# Fitting an antibody to a TonB C-terminal domain

A hydrophobic patch bordered by charges poses a double problem: a binder must cover the nonpolar surface while leaving each nearby charge a partner or access to water. This site, on a TonB C-terminal domain-containing protein from Burkholderiaceae, set that problem for an antibody Fv.

Target sequence: MRFYASTEVDRQALPASTLELLDVMALVTNSSPITLRVYISVDGTVVHAEIVHASEENRAAAARLALILLETRFVPAKRLGVDVAAVRELEFQIEPSSESNRPASS

Starting design: VH: QVQLQQSGPRLVRPSQTLSLTCAISGDSTESNIFIWSWIRQSPSRGLEWLGRTLVLEGQVDDYAVSVKSRITVNPDTSRNQFTLQLNSVTPEDTALYYCARKVYLSEGKPTRQEYWGQGTLVTVSS VL: QSALTQPASVSGSPGQSITISCTGTSSDIGGYDYVSWYQQHPDKAPKVLLYEVDKLSSGVSSRFSGSKSGNTASLTISGLQAEDQADYHCSSKASRSDLVFGGGTKLTVL

Co-folded model of the target and the binder:
């Protein structure tokens, strides 16, 4: 199966539903960007995820994000009017939750 | 060919800790992402999901509410295995215990497959 | 009491189509597109047939199909065959971090 890059598609693959990030917010210690590479099949199923960038302090948050994305249905990408498999790099900048003082007090 | 082999005691006394190990055999150097799960099955409650663990530079654990206070799942990637510990067992924990592994990459191709172990019948009684 | 309700049994003749229902609430089946279906033959571990409502697991026959409407998911088996005689289980997310199973359905092929 060929995965098309973002520059090779006419329509990007996009989440079909709102991501529930409360558990990620609880794990983030700072707002440094987290970048994941996500592989979306032609039917909108996420079939692989990689952590491209996360600070050491945000590794647990990055792993939770990856799990959320693996369980999220996407609208597939299109190329020349046809649904295609795609690879996307997604960047997240998440503010710590109201419990952000936990990491600071440790 | 990937196979999951389960091991652990078949009889556990009430109040003790149930400990089961699931080991992977076969050539699996292709995948860097796994979800490890424990599921149990009994005549009275059917299939019951107990928890899951993902290791991807960080570790993520989710446990069923009914066992959350008593359960730990420990991956050991150096031995290609993971262990379930369930503390303070009662006769209601008697069940056939399965481990499972969801795989997202196989043979160099992104895929979604789920492998189950053979099951281990654990009896909790005095 | 299973969190998801399935009929205890269903029967059909070879070549027919049958449907097995799995009913939950807006907090599980209604709230997530994360329904799986499993086939279990006697003395064997369950085998996943479908994931994410309607996605066919690798190597599974296209005679199996899935759908969801509101709080009810459905497994349809077309062209029923003798080897389809088994127990069938549904599962769904019940929260961001919890999964639940149905009580199971025994399918008899007559």
């Amino acid at each position: 199966m060929r995965f098309y890059a973002s520059t090779e598609v006419d329509r990007q693959a996009l989440p079909a539903s709102t991501l529930e990030l409360l558990d990620v917010m609880a794990l983030v210690t700072n707002s440094s960007p987290i970048t994941l590479r996500v592989y979306i099949s032609v039917d909108g199923t996420v079939v692989h995820a990689e952590i491209v960038h996360a600070s050491e302090e945000n590794r647990a948050a990055a792993a939770r994000l990856a799990l959320i994305l693996l369980e999220t249905r996407f609208v597939p990408a299109k190329r020349l009017g046809v649904d295609v498999a795609a690879v996307r790099e997604l960047e997240f900048q998440i503010e710590p939750s109201s419990e952000s003082n936990r990491p600071a007090s440790s | 060919q990937v196979q999951l082999q389960q091991s652990g005691p078949r009889l556990v006394r009430p109040s003790q800790t149930l400990s089961l190990t699931c080991a992977i055999s076969g050539d699996s150097t292709e995948s860097n992402i796994f979800i490890w799960s424990w599921i149990r099955q009994s005549p009275s409650r059917g299939l019951e999901w107990l928890g899951r663990t993902l290791v991807l530079e960080g570790q993520v654990d989710d446990y069923a509410v009914s066992v959350k206070s008593r359960i730990t799942v420990n991956p050991d990637t150096s031995r290609n295995q993971f262990t379930l510990q369930l503390n303070s067992v009662t006769p209601e924990d008697t069940a056939l215990y399965y481990c499972a592994r969801k795989v997202y990459l196989s043979e160099g191709k992104p895929t979604r497959q789920e492998y189950w172990g053979q099951g281990t019948l654990v009896t909790v009684s005095s | 009491q299973s969190a998801l309700t399935q009929p205890a049994s269903v029967s059909g003749s070879p070549g027919q189509s049958i449907t097995i229902s799995c009913t939950g609430t807006s907090s599980d089946i209604g709230g997530y597109d994360y329904v799986s279906w499993y086939q279990q033959h006697p003395d064997k571990a369950p085998k996943v047939l479908l994931y994410e409502v309607d996605k066919l697991s690798s190597g599974v026959s296209s005679r199996f199909s899935g759908s969801k409407s509101g709080n009810t998911a459905s497994l349809t088996i077309s062209g029923l065959q003798a080897e389809d005689q088994a127990d069938y289980h549904c599962s769904s997310k019940a929260s961001r971090s919890d999964l639940v199973f149905g009580g199971g359905t025994k399918l008899t092929v007559l």

All structures and effects on binding described here came from computation, not experiment. Antibody residues carry H: or L: for the heavy or light chain, and target residues have no prefix. Numbering is sequential along each chain rather than following an antibody scheme.

In the starting model, the heavy chain covered Leu67 and Leu70 on a helix, and Val47 and Ile51 on a strand. Around them, Glu71 paired with H:Arg52 and L:Lys93, Arg64 with H:Asp62, Asp23 with L:Arg96, and Arg73 with L:Asp54. Each variant was made from, and compared with, the best design so far, called the working design.

## 1. L:Y51L/L:D54Y

The model indicated that L:Y51L/L:D54Y left binding about the same. Framework residue L:Tyr51 had only grazed Thr45, while L:Asp54 in CDR-L2 had formed a salt bridge with Arg73. Neither replacement kept a steady contact. Arg73 paired with L:Asp33 instead, and H:Arg112 with Asp43, which may have compensated. The mutations were not kept.

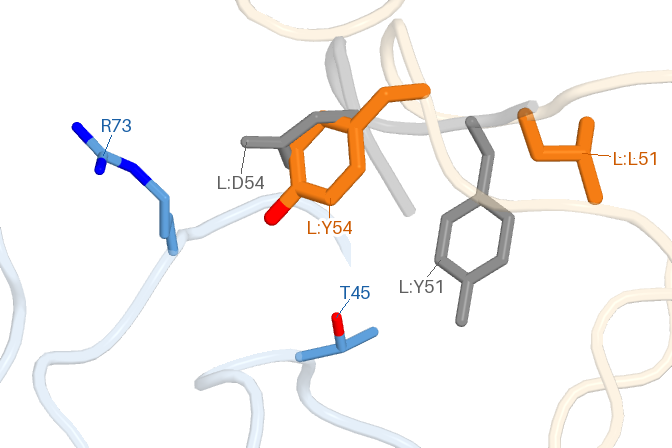
L:D54Y/L:Y51L with Thr45 and Arg73, showing old side chains in gray, new ones in orange and target residues in blue. The close-ups each come from a single predicted structure, whose polar contacts are dashed; the text goes by what most predictions agree on, which may be fewer bonds.

## 2. H:E57I

H:E57I made the antibody a poorer predicted binder. In CDR-H2, isoleucine preserved the glutamate's contact with Ile51 and also reached Arg59, so the local contacts did not explain the decline. Elsewhere, L:Tyr34 lost its hydrogen bond to Glu71.

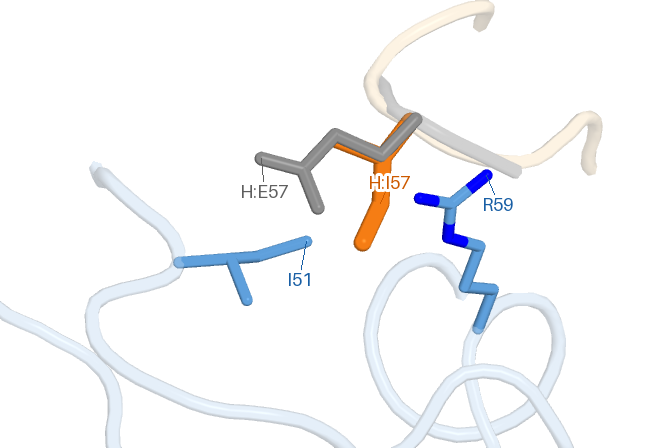
H:E57I with target residues Ile51 and Arg59.

## 3. H:R52K/H:L54F/H:L56I

The H:R52K/H:L54F/H:L56I variant was computed to bind less strongly than the working design. H:Phe54 spread beyond Leu67 to Ala63, Ala66 and Leu70, and H:Ile56 added Ala63 to its position's contact with Ile51. H:Lys52, however, kept the Glu71 salt bridge without lying against Leu67 as arginine had, and the L:Tyr34 hydrogen bond disappeared. The cost could not be assigned to any one of these CDR-H2 mutations.

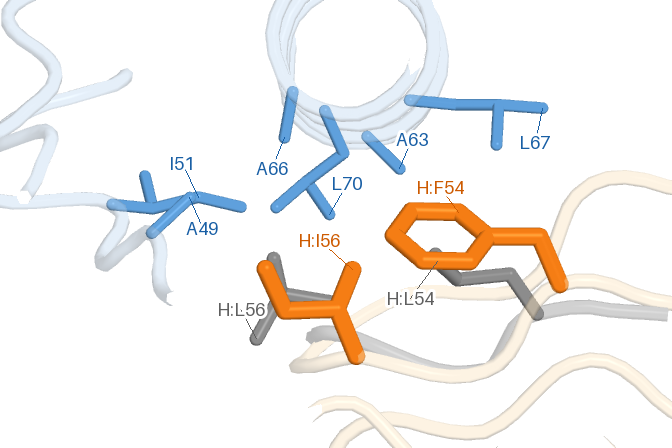
H:L56I and H:L54F with Ile51, Ala63, Ala66, Leu67 and Leu70.

## 4. H:D61W/H:R112W/L:D54E

Applied together, H:D61W/H:R112W/L:D54E were predicted to impair binding. In CDR-H3, H:Arg112 had hydrogen-bonded to the backbone of Val46 and Leu70; tryptophan kept the Val46 bond and leaned on Val47 and Leu70. H:Trp61, like the aspartate, only brushed Arg64, and L:Glu54 preserved the Arg73 salt bridge. Losses elsewhere, including the bond from L:Tyr34 to Glu71, may have outweighed new light-chain hydrogen bonds.

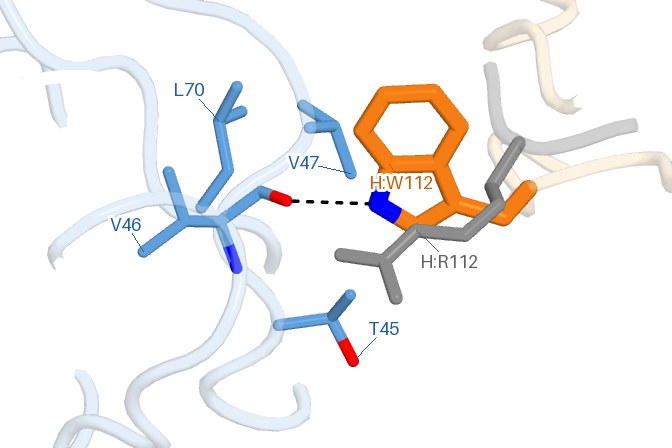
H:R112W with Thr45, Val46, Val47 and Leu70.

## 5. H:D61P/L:Y34I

The H:D61P/L:Y34I variant showed reduced binding in the model. In CDR-L1, L:Ile34 still touched Glu71 but had no hydroxyl to bond with it. H:Pro61 remained peripheral, although nearby H:Glu57 and H:Val60 lost contact with Ile51 and Ala63, respectively. Either the missing bond or proline's constraint on the loop could have been responsible.

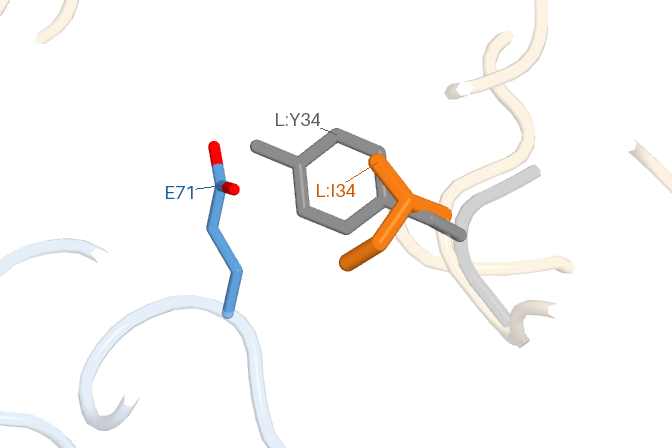
L:Y34I with target residue Glu71.

## 6. L:K55F

When L:K55F was introduced, predicted binding held about steady. The CDR-L2 lysine had hydrogen-bonded to the Asp43 backbone but sat near the positive charge of Arg73. Phenylalanine rested against Asp43, Thr45 and Arg73. Added packing and relief of repulsion plausibly balanced the lost bond, and the starting design remained the working design.

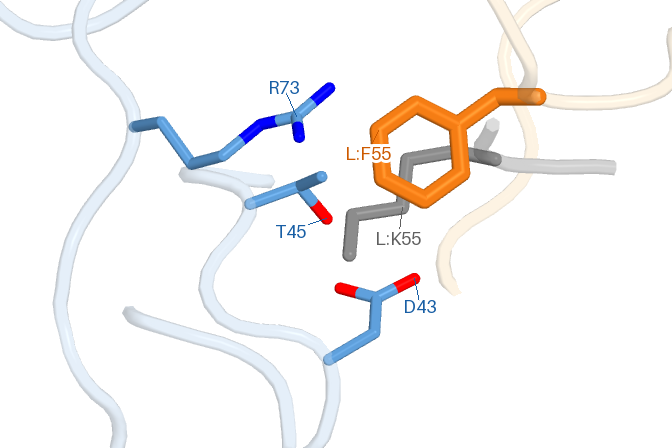
L:K55F with Asp43, Thr45 and Arg73.

## 7. H:L54F

According to the model, H:L54F strengthened the interface. Leucine had engaged only Leu67, whereas the ring spanned Ala63, Leu67 and Leu70, although H:Arg52 lost its Leu67 contact. A broad nonpolar side chain apparently suited these successive turns of the helix, suggesting that variant 3 had suffered from its other mutations or their combination. H:L54F was carried forward.

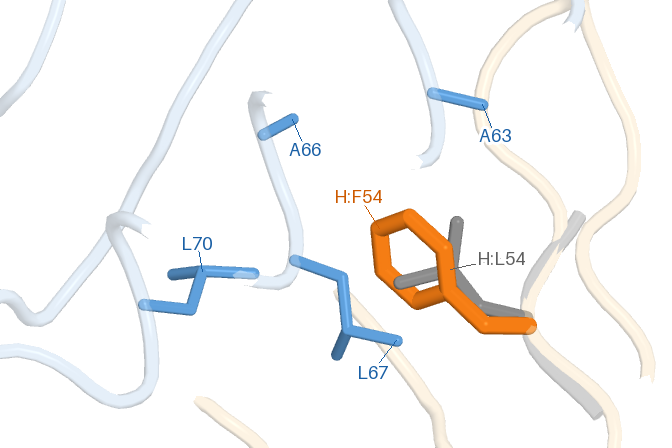
H:L54F with Ala63, Ala66, Leu67 and Leu70.

## 8. H:F54L/L:R96T

H:F54L/L:R96T made little difference to predicted binding. Restoring leucine gave up the ring's contacts with Ala63 and Leu70. In CDR-L3, L:Arg96 had by now formed salt bridges with Glu20 and Asp23; threonine instead touched Glu20 and hydrogen-bonded to Asp23. Since undoing a favorable mutation cost little overall, threonine probably made up the difference. The working design stayed as it was.

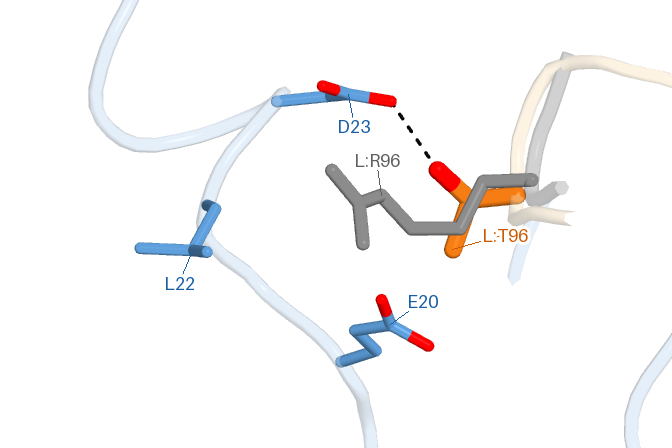
L:R96T with Glu20, Leu22 and Asp23.

## 9. H:I33L/L:R96T

The H:I33L/L:R96T variant was predicted to bind more strongly than the working design. In CDR-H1, leucine met His48, Ala49 and Leu70, just as isoleucine had. L:Thr96 again exchanged salt bridges for a hydrogen bond to Asp23, and L:Tyr32 settled against Glu20. A short polar side chain may have cost less to immobilize and desolvate than arginine, though neither mutation's share was isolated. Both were kept.

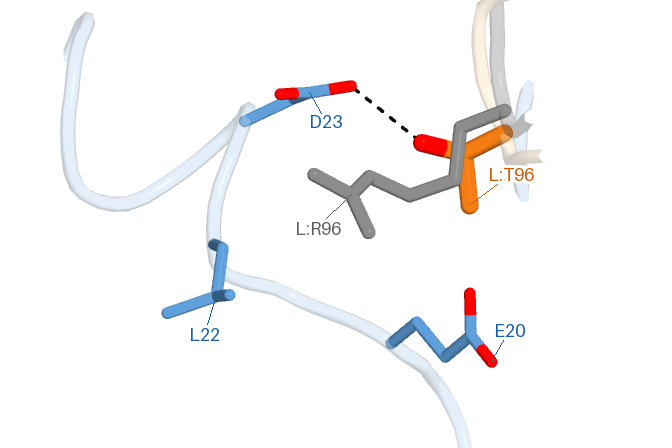
L:R96T shown with target residues Glu20, Leu22 and Asp23.

## 10. H:F54S

In this background, H:F54S was predicted to be severely detrimental. Serine still touched Leu67 but no longer reached Leu70, and L:Tyr34 lost its bond to Glu71. As a lone mutation, it gave direct support to the idea that this part of the helix needed a large hydrophobic cover.

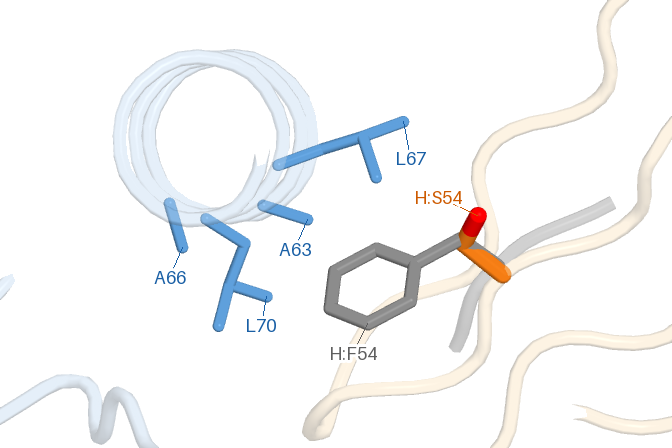
H:F54S with Ala63, Ala66, Leu67 and Leu70.

## 11. H:Y104K/L:Y34H

The H:Y104K/L:Y34H variant showed weaker computed binding. In CDR-H3, lysine retained the tyrosine's contacts with Val47 and Leu70 and added hydrogen bonds to the backbone of Val46 and Leu70. L:His34 bonded to the Glu71 backbone in place of the tyrosine's bond, and L:Asp54 lost its salt bridge with Arg73. Placing a charge on a nonpolar surface may have cost more than the new bonds returned, but either mutation could have contributed.

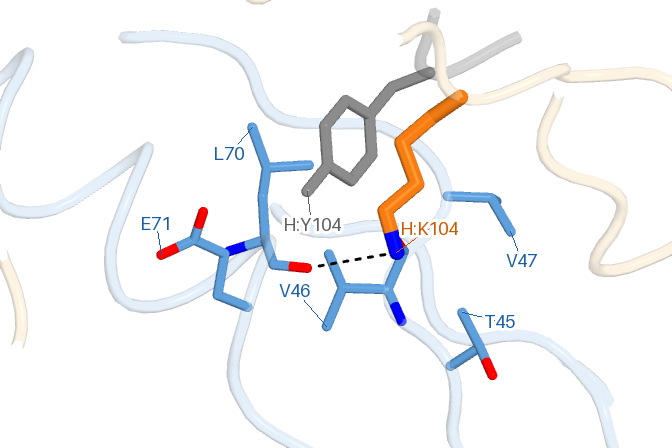
H:Y104K with Val46, Val47, Leu70 and Glu71.

## 12. H:R52K/L:Y34Q

Introducing H:R52K/L:Y34Q loosened predicted binding greatly. Lysine preserved the Glu71 salt bridge and escaped arginine's closeness to Arg64, but lost contact with Leu67, as did H:Val60. L:Gln34, like histidine before it, bonded to the Glu71 backbone. Conserving charge and hydrogen-bonding ability seemed insufficient around Glu71, where shape and reach probably mattered too.

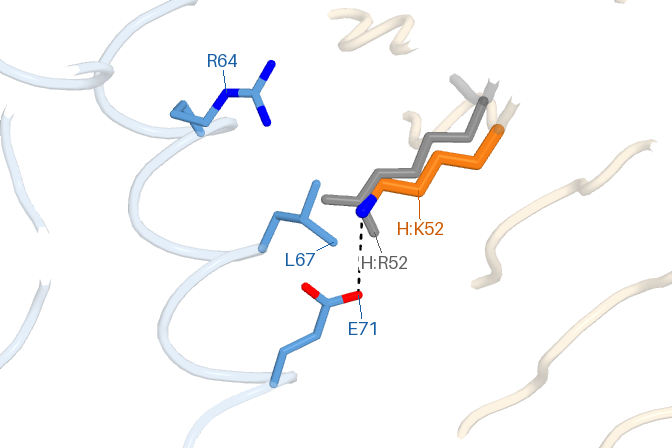
H:R52K with Arg64, Leu67 and Glu71.

## 13. H:F54Y/L:K55Y

The model found that H:F54Y/L:K55Y weakened the interface sharply. H:Tyr54 still covered Leu67 and Leu70. L:Tyr55 lay against Asp43 and Thr45, giving up the salt bridge that lysine now made with Asp43. These contacts did not readily explain so large a loss. Because an aromatic replacement for L:Lys55 had been tolerated earlier, a hydroxyl buried against the helix was a plausible but unproven cause.

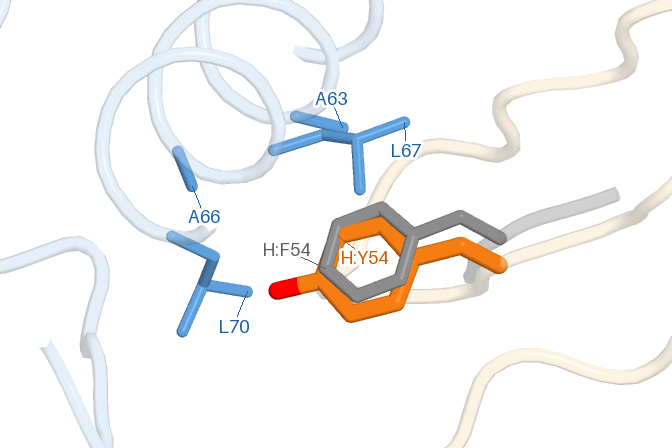
H:F54Y with Ala63, Ala66, Leu67 and Leu70.

## 14. L:Y34S/L:S97R

Applied to the working design, L:Y34S/L:S97R was predicted to harm binding. L:Ser97 in CDR-L3 had scarcely reached Asp23, and arginine formed a salt bridge with it. Meanwhile, L:Ser34 lost the tyrosine's hold on Glu71, which also lost its pairing with L:Lys93. The new ion pair apparently could not repay those losses.

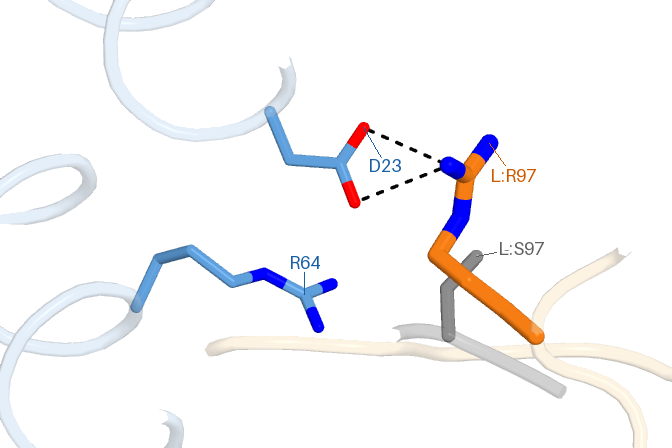
L:S97R with Asp23 and Arg64.

## 15. H:F54V/H:G108I

The H:F54V/H:G108I variant showed greatly reduced binding in the model. Valine reached Leu67 but not Leu70, and H:Leu33, H:Ile35 and H:Leu56 each shed nonpolar contact. In CDR-H3, H:Gly108 had skimmed Met1, while isoleucine found no lasting partner. The resemblance to variant 10 pointed to the missing ring, without excluding a cost from H:G108I.

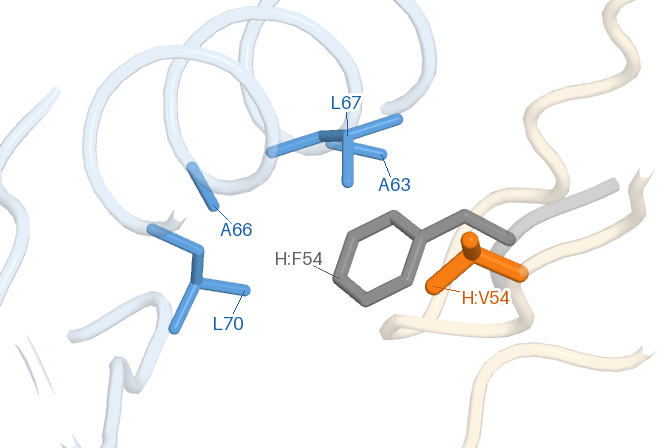
H:F54V with Ala63, Ala66, Leu67 and Leu70.

## 16. H:E57G/H:G58A/H:R112N

With H:E57G/H:G58A/H:R112N introduced, predicted binding tightened. H:Gly57 gave up the glutamate's contact with Ile51 and its salt bridge with Arg59. Beside it, H:Ala58 nestled against Arg59 and Ala60, which glycine had only grazed. H:Arg112 had already become marginal, and asparagine made no steady contact. Elsewhere, the H:Ser31 backbone gained a hydrogen bond to His48. A closer fit of CDR-H2 may have helped, but the contributions were not separated. All three mutations were kept.

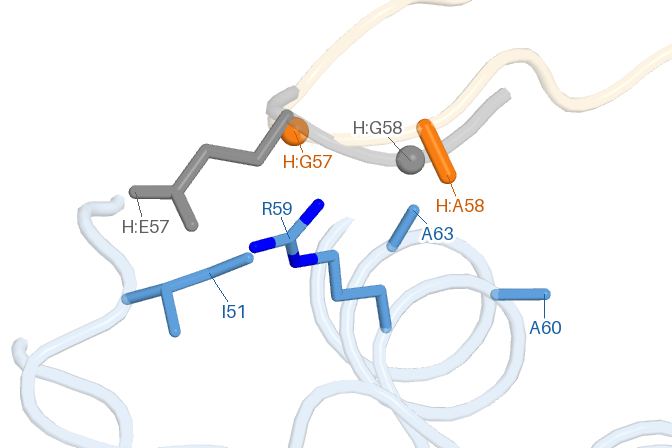
H:G58A/H:E57G with Ile51, Arg59, Ala60 and Ala63.

## The resulting design

Variant 16 was the best overall, with a confidently modelled interface and far better predicted binding than the start. It carried H:I33L/H:L54F/H:E57G/H:G58A/H:R112N/L:R96T.

Final design: VH: QVQLQQSGPRLVRPSQTLSLTCAISGDSTESNLFIWSWIRQSPSRGLEWLGRTFVLGAQVDDYAVSVKSRITVNPDTSRNQFTLQLNSVTPEDTALYYCARKVYLSEGKPTNQEYWGQGTLVTVSS VL: QSALTQPASVSGSPGQSITISCTGTSSDIGGYDYVSWYQQHPDKAPKVLLYEVDKLSSGVSSRFSGSKSGNTASLTISGLQAEDQADYHCSSKASTSDLVFGGGTKLTVL

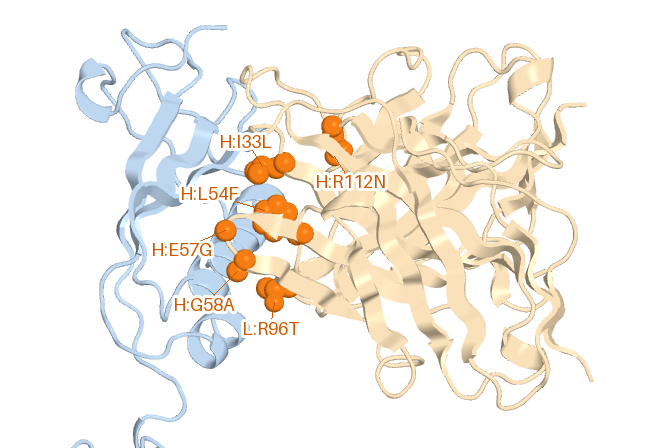
The final complex, with the target in pale blue, the antibody in pale orange and side chains that differ from the start as orange spheres.

## What this target asked of a binder

The predictions most clearly favored a large, wholly nonpolar ring over Leu67 and Leu70. H:Phe54 outperformed leucine, while variants with serine, valine or tyrosine fared far worse, the latter two alongside other mutations. H:Leu33, H:Ile35, H:Leu56 and H:Tyr104 completed the hydrophobic cover.

At Glu71, the predictions favored keeping the arrangement of H:Arg52, L:Lys93 and L:Tyr34, which combined positive charge with an aromatic hydrogen-bond donor. Every variant that replaced H:Arg52 or L:Tyr34 lost ground, although none changed either alone. At the rim, the favored designs carried small side chains: polar L:Thr96 beside Glu20 and Asp23, and H:Gly57 with H:Ala58 near Arg59 and Ala60.

The predictions argued against isoleucine in place of H:Glu57 and, less certainly, against lysine in place of H:Tyr104. Extra salt bridges or hydrogen bonds at the edge did not rescue variants that disturbed the partners of Glu71.